# Substitutions in a minibinder against an MmcQ/YjbR family protein

The target is an MmcQ/YjbR family DNA-binding protein from Lactobacillales.

Target sequence: MTTREEVLSYVENNYQTKPEMTFKKFPTYCILRHKDNNKWYGLIMNVSKRKIGIASDELIDILDVKVETELIGALLQKEGYHPGYHMNKERWVSIDLNSISEFTEIKEMIDNSFKMTS

Starting binder: MSDREEVIELLEHFAKALKRYPSSELEELKRLAREARRNPDDEALLLRLARKARRRENAGLNFLGLTLRIAVIRYARRERGEPPEEDEEDE

Predicted starting complex, target first:
Amino acid sequence: MTTREEVLSYVENNYQTKPEMTFKKFPTYCILRHKDNNKWYGLIMNVSKRKIGIASDELIDILDVKVETELIGALLQKEGYHPGYHMNKERWVSIDLNSISEFTEIKEMIDNSFKMTS
Amino acid sequence: MSDREEVIELLEHFAKALKRYPSSELEELKRLAREARRNPDDEALLLRLARKARRRENAGLNFLGLTLRIAVIRYARRERGEPPEEDEEDE
Repeated sequence: MTTREEVLSYVENNYQTKPEMTFKKFPTYCILRHKDNNKWYGLIMNVSKRKIGIASDELIDILDVKVETELIGALLQKEGYHPGYHMNKERWVSIDLNSISEFTEIKEMIDNSFKMTS
Repeated sequence: MSDREEVIELLEHFAKALKRYPSSELEELKRLAREARRNPDDEALLLRLARKARRRENAGLNFLGLTLRIAVIRYARRERGEPPEEDEEDE
């Protein structure tokens, strides 16, 4: 079970990202931004599963990351991957962090998004 | 926080985001954002701002455009006395 704390620790240690929580209505939403070009490479949100198309009121942490457009279809077949909530669904996916047992998988997705937004 | 206060807060976020991207290519978006801050009850203006932001290749502007659209539609429905519905983020 991967946690938002693991993600935040990773990006702080490896990319010197200072996560940004700037929305008063969404105090738990956390922007992961490049220091050198101001682009977002990730967004962590706490949302109801209903926001990703599941008939459940359970709150989950999702991580939005940018991916190659041609990989969207394949990624959406994987457990825990959903169309990018609040993002361009042709370029972003939402990952239900608690559904992913190995942080290495999340790390790889973060690293790819970081590289694509450099 | 009221629907109107949410719209106003999002317009402040637009102003901050646009300052981070001081490109002349964003001048129309900057002009719309300034006009929207002076006219936070102008539904058509706010939706135009949201649409323009959603079409940019910038994730932050995309997010703000989608979020603003949802908030504006909810605010406008409340002002018309219509029942609130959970809006799907899209378009």

Every structure and binding effect described here is a computational prediction, not a measurement.

1. Does R56V enhance the predicted binding of the starting design? No, it reduces it sharply. Binder R56 sits in a loop with no lasting hold on the target, yet the valine mutant cannot be placed reliably. The contacts do not explain why. The starting design remains the incumbent, the best so far.

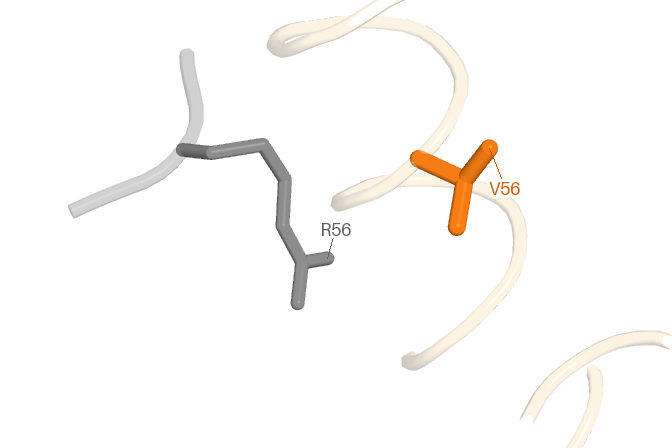
R56V laid onto the earlier pose, with the old side chain gray and the new one orange; target residues, blue in close-ups, are too distant to appear here. Here and below, any dashes link polar atoms that lie close in one sampled model; the description keeps to bonds found in a majority of the models.

2. What should we expect L66A to do to binding strength? Probably strengthen it a great deal. In binder helix 4, leucine rests against target H86 and M87, whereas alanine reaches only H86. That histidine also trades its hydrogen bond with binder T67 for one with binder E89. The smaller side chain may let this target loop settle more comfortably. L66A is carried forward.

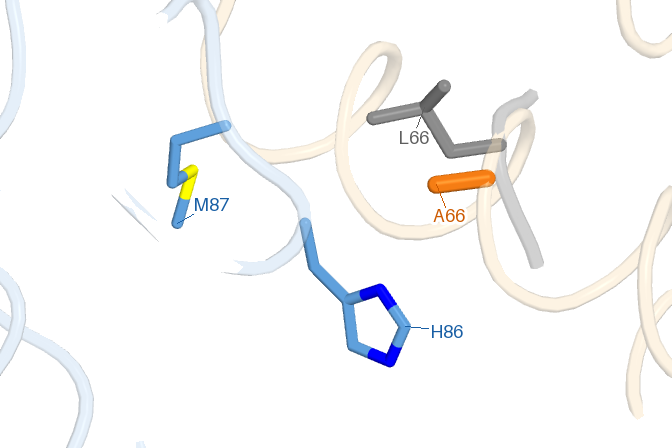
L66A beside target H86 and M87.

3. Is E57Y+E91W predicted to bind more poorly than the incumbent, or more strongly? Far more poorly. Binder loop residue E57 forms salt bridges with target K66 and R91, while E91, at the binder's tip, has no steady partner. The mutant finds no convincing binding position. Losing the charge at 57 is a plausible cause, though the bulky tryptophan may contribute.

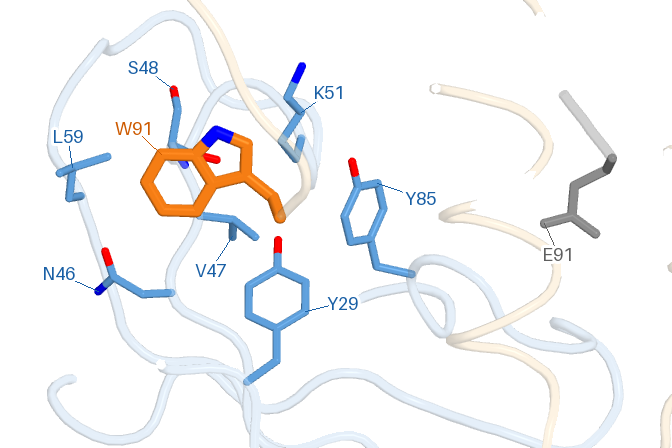
E91W overlaid on the earlier pose, near target Y29, K51 and Y85.

4. Suppose H13W+A59F enters the binder: what happens to binding? It is predicted to weaken greatly. In helix 1, tryptophan retains contact with target T22 and F23 and adds I31, but loses histidine's hydrogen bond to the T22 backbone. In helix 4, A59 nestles against target W40, M87 and W92; phenylalanine extends to Y41, G42, L43, D64 and V65 too. That extra contact may reflect crowding.

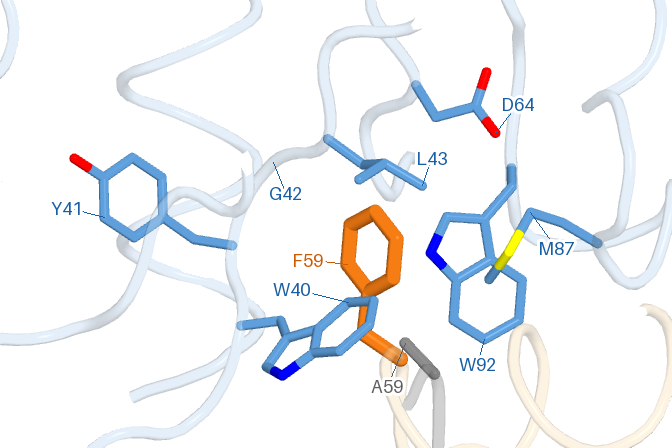
A59F among target W40, Y41, G42, L43, D64, M87 and W92.

5. Would you keep E9W+Y21S or drop it? Drop it; predicted binding suffers. In binder helix 1, E9 hydrogen-bonds to the backbone of target K24, while tryptophan lies against F23 and K25 instead. Binder loop residue Y21 touches target N38 and bonds to its backbone, and the much shorter serine does neither. Either loss could matter.

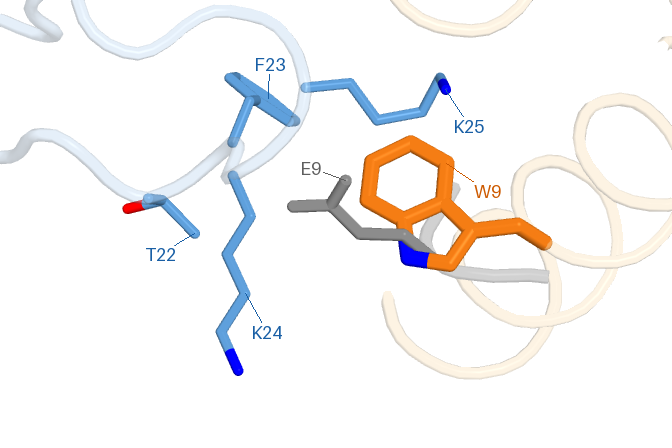
E9W alongside target T22, F23, K24 and K25.

6. Does T67H+I70N give the target a stronger partner than the incumbent? No, a much weaker one is predicted. Both sites are in binder helix 4. T67 leans on target H86, and histidine adds a hydrogen bond to it plus contact with F26. Position 70 only grazes H86 before and after. These contacts offer no clear reason for the decline.

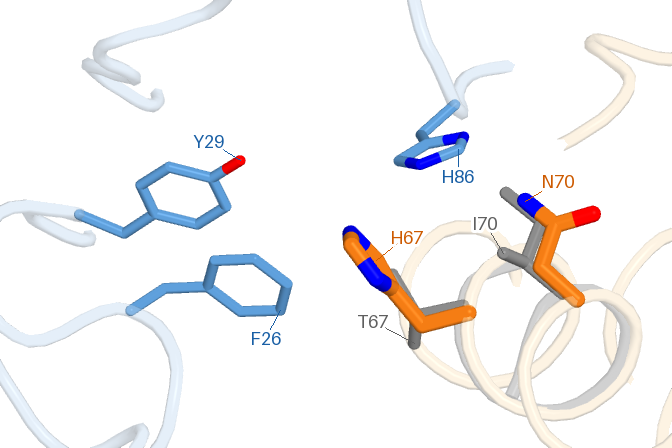
T67H+I70N with target F26, Y29 and H86.

7. Does F63P enhance binding? No, predicted binding falls steeply. From binder helix 4, F63 fills a largely aromatic pocket formed by target F23, Y29, W40, L43 and H86. With proline, no dependable complex emerges. Proline removes the aromatic ring and tends to disrupt helices, so both packing and backbone shape may suffer.

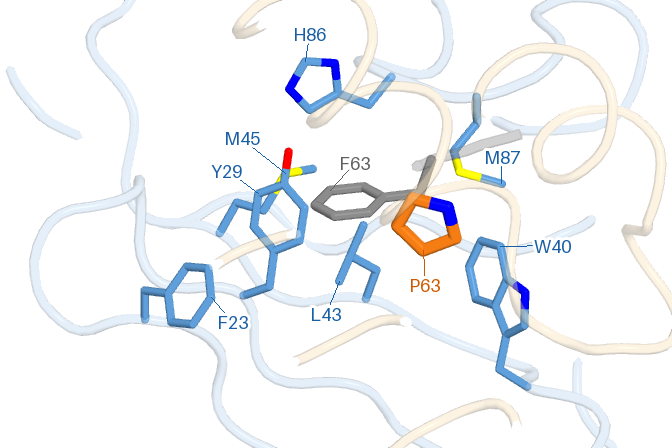
F63P facing target F23, Y29, W40, L43, M45, H86 and M87.

8. What would you expect R56V+E57D to do to binding? Probably strengthen it. In this binder loop, the shorter aspartate preserves the salt bridges to target K66 and R91, and valine brushes target N88. Binder R55 and N62 gain hydrogen bonds to N88, although binder E9 lets go of target K24. R56V fares badly in mutant 1, so its effect may depend on E57D or L66A, or E57D may outweigh it. Both substitutions join the incumbent.

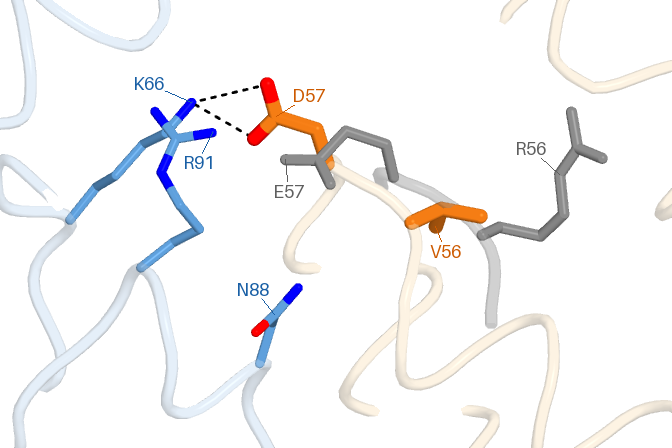
R56V+E57D near target K66, N88 and R91.

9. Is H13I+A59W expected to bind less tightly than the incumbent, or more? Much less tightly. Binder H13 touches target F23, and binder A59 meets W40, M87 and W92; the mutant has no trustworthy placement. As in mutant 4, a large ring at 59 may not fit, but both mutants also replace H13, so the cause stays uncertain.

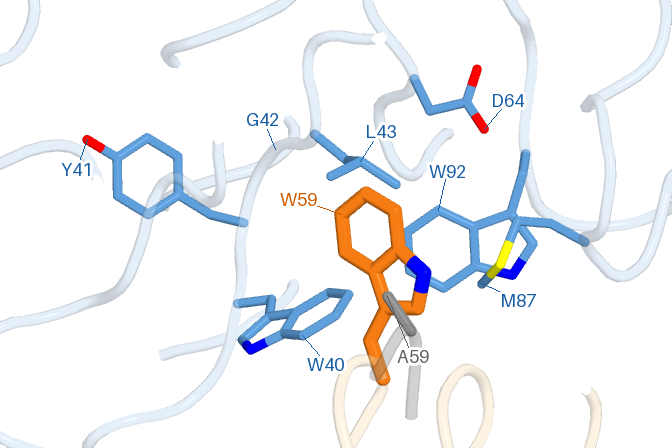
A59W among target W40, L43, M87, W92 and their neighbors.

10. Suppose the binder takes on N58Q+D87E: how does binding respond? It probably weakens severely. These binder loop residues only skim the target, N58 at K39 and D87 at K51. Each substitution lengthens the side chain by one carbon without changing its chemistry, yet the bound arrangement becomes uncertain. Such light contacts leave the result unexplained.

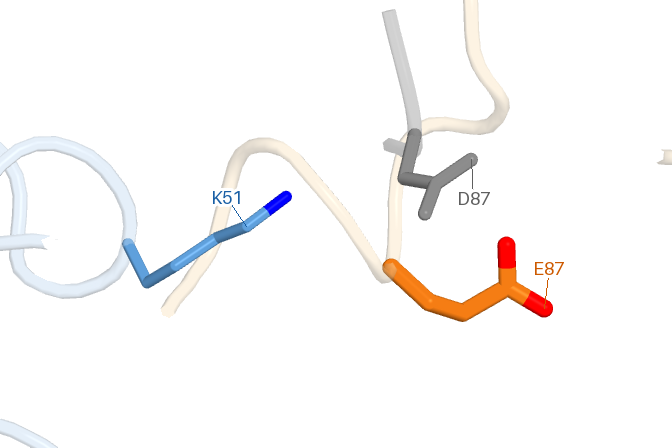
D87E superimposed on the earlier pose, beside target K51.

11. Should A66K+R74E stay or go? It goes; predicted binding suffers badly. In binder helix 4, A66 touches target H86 and R74 lies near the like-charged target K25. Reversing the charge at 74 looks helpful on paper, but the mutant lacks a reliable fit. A long, charged lysine may be unwelcome where alanine beats leucine, though neither substitution is tested alone.

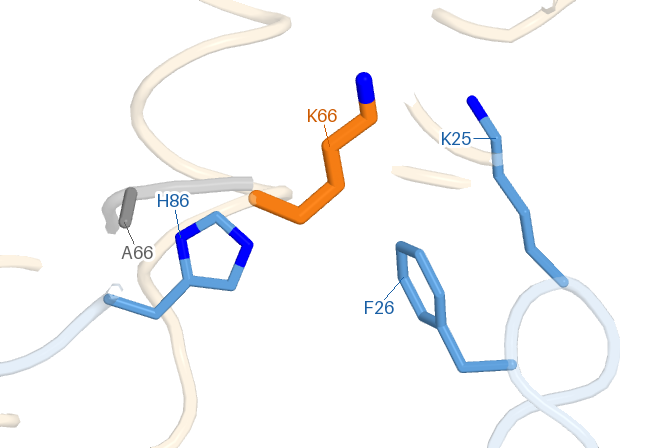
A66K laid onto the earlier pose, with target K25, F26 and H86.

12. Does V56S make the binder a stronger partner? No, a weaker one is predicted. Valine makes only glancing contact with target N88, while serine forms a hydrogen bond to it through the binder backbone. Meanwhile, binder Y21 loses contact with target K39. The loop's shape may matter more than the added bond.

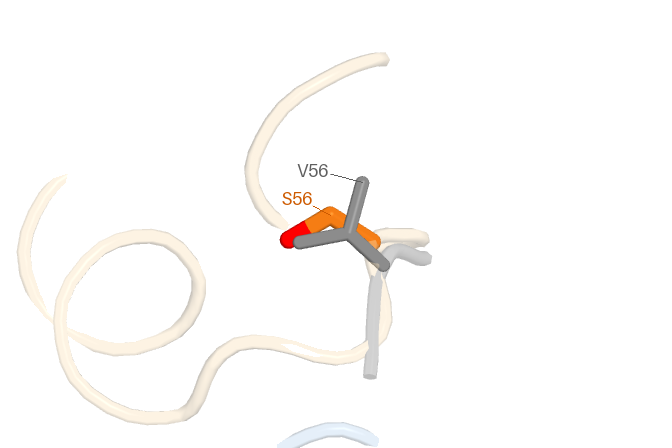
V56S, with no target residue near enough to draw.

13. Does V56H+F63W enhance binding? No, computed binding drops substantially. Binder position 56 still just brushes target N88. W63 keeps the incumbent phenylalanine's partners, target F23, F26, Y29, W40, L43 and H86, and its backbone bond to H86. Elsewhere, binder Y21 loses target R33 and K39, and the tail's contacts rearrange. The larger ring may shift the binder, but histidine could share the blame.

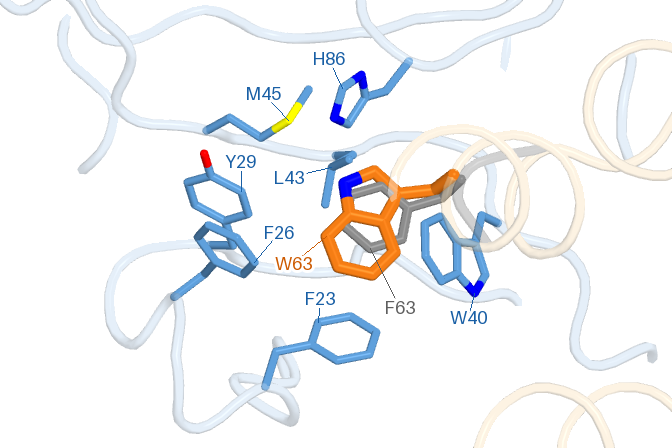
F63W surrounded by target F23, F26, Y29, W40, L43, M45 and H86.

14. What is L64K+E89R likely to do to binding strength? Probably weaken it drastically. Binder L64, in helix 4, lies against target F23. In the binder's tail, E89 touches target Y85, bonds to the H86 backbone and pairs with K89. The mutant cannot be positioned with confidence. Both substitutions plausibly hurt: one puts charge on a hydrophobic contact, and the other turns attraction into repulsion.

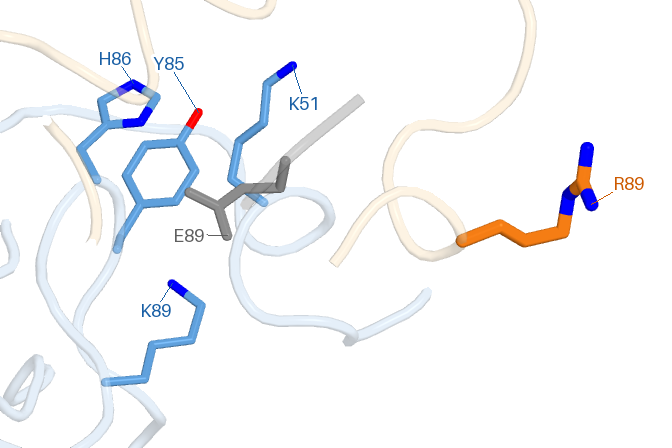
E89R overlaid on the earlier pose, with target K51, Y85, H86 and K89.

15. Is G60E+I70N predicted to bind more poorly than the incumbent, or more strongly? More strongly. In binder helix 4, G60 hardly reaches target W40, whereas glutamate rests against it, hydrogen-bonds to it and forms a salt bridge with target R33. Binder position 70 still only grazes target H86. The contacts suggest G60E drives the gain, but no mutant isolates it. Both substitutions are carried forward.

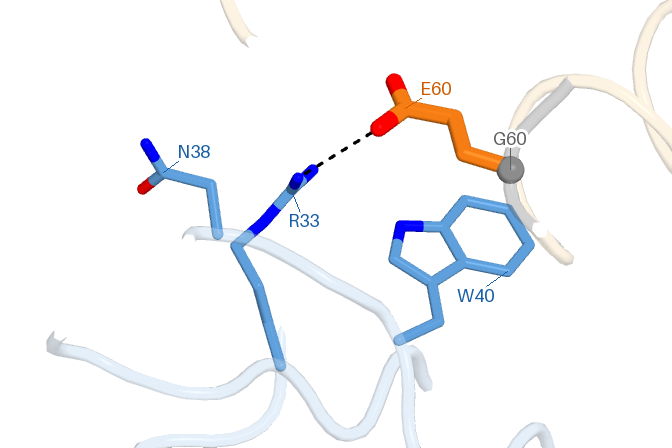
G60E with target R33, N38 and W40.

16. Suppose A66I+E86M is introduced: what happens to binding? It probably weakens. Isoleucine touches target M87 as well as H86, as leucine does at this helix 4 site, and binder F63 loses its backbone bond to H86. In the binder's tail, methionine gives up the salt bridge from E86 to target K51. Added bulk, lost charge or both could be responsible, and the incumbent stands.

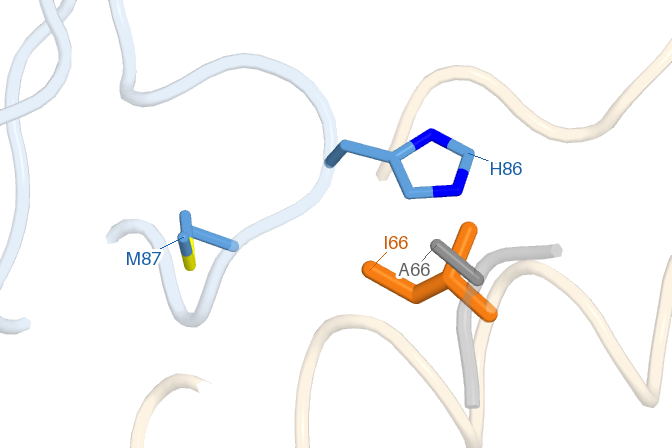
A66I against target H86 and M87.

The best design overall is mutant 15, which carries R56V+E57D+G60E+L66A+I70N and is predicted to bind far better than the start.

Final binder: MSDREEVIELLEHFAKALKRYPSSELEELKRLAREARRNPDDEALLLRLARKARRVDNAELNFLGATLRNAVIRYARRERGEPPEEDEEDE

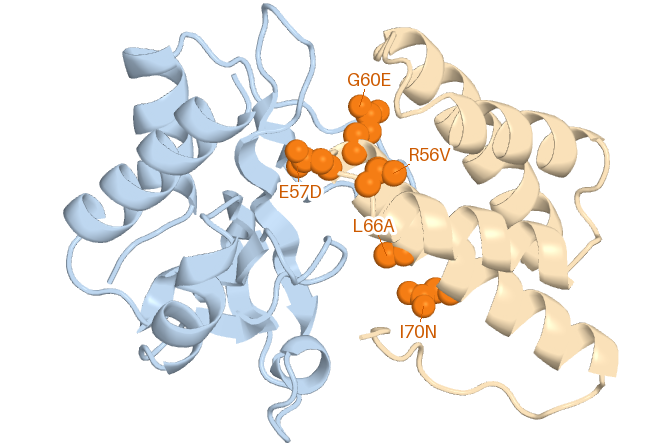
The whole final complex, with the target pale blue, the binder pale orange and side chains that differ from the start as orange spheres.

Against this target, the predictions favor a closely fitted helix 4. Phenylalanine at binder position 63 occupies the pocket lined by target F23, F26, Y29, W40, L43 and H86, with hydrophobic binder L64 alongside on F23. Small side chains appear to suit position 59, against target W40, M87 and W92, and position 66, against H86. Only at 66 does a single substitution demonstrate that preference.

Around this core, the predictions favor acidic side chains facing the target's positive charges: binder D57 with target K66, E60 with R33, E86 with K51 and E89 with K89. The best design also retains binder H13 against target F23 and Y21 against N38 and K39. With D57 beside it, valine is preferred over serine at 56.

The predictions discourage proline at 63 and, on evidence mostly from paired substitutions, extra bulk at 59, 63 or 66, positive charge at 64 or 89, and removal of the salt-bridging acids. Several losing mutants add contacts or hydrogen bonds, so fit and matched charge appear to be better guides than added contact alone.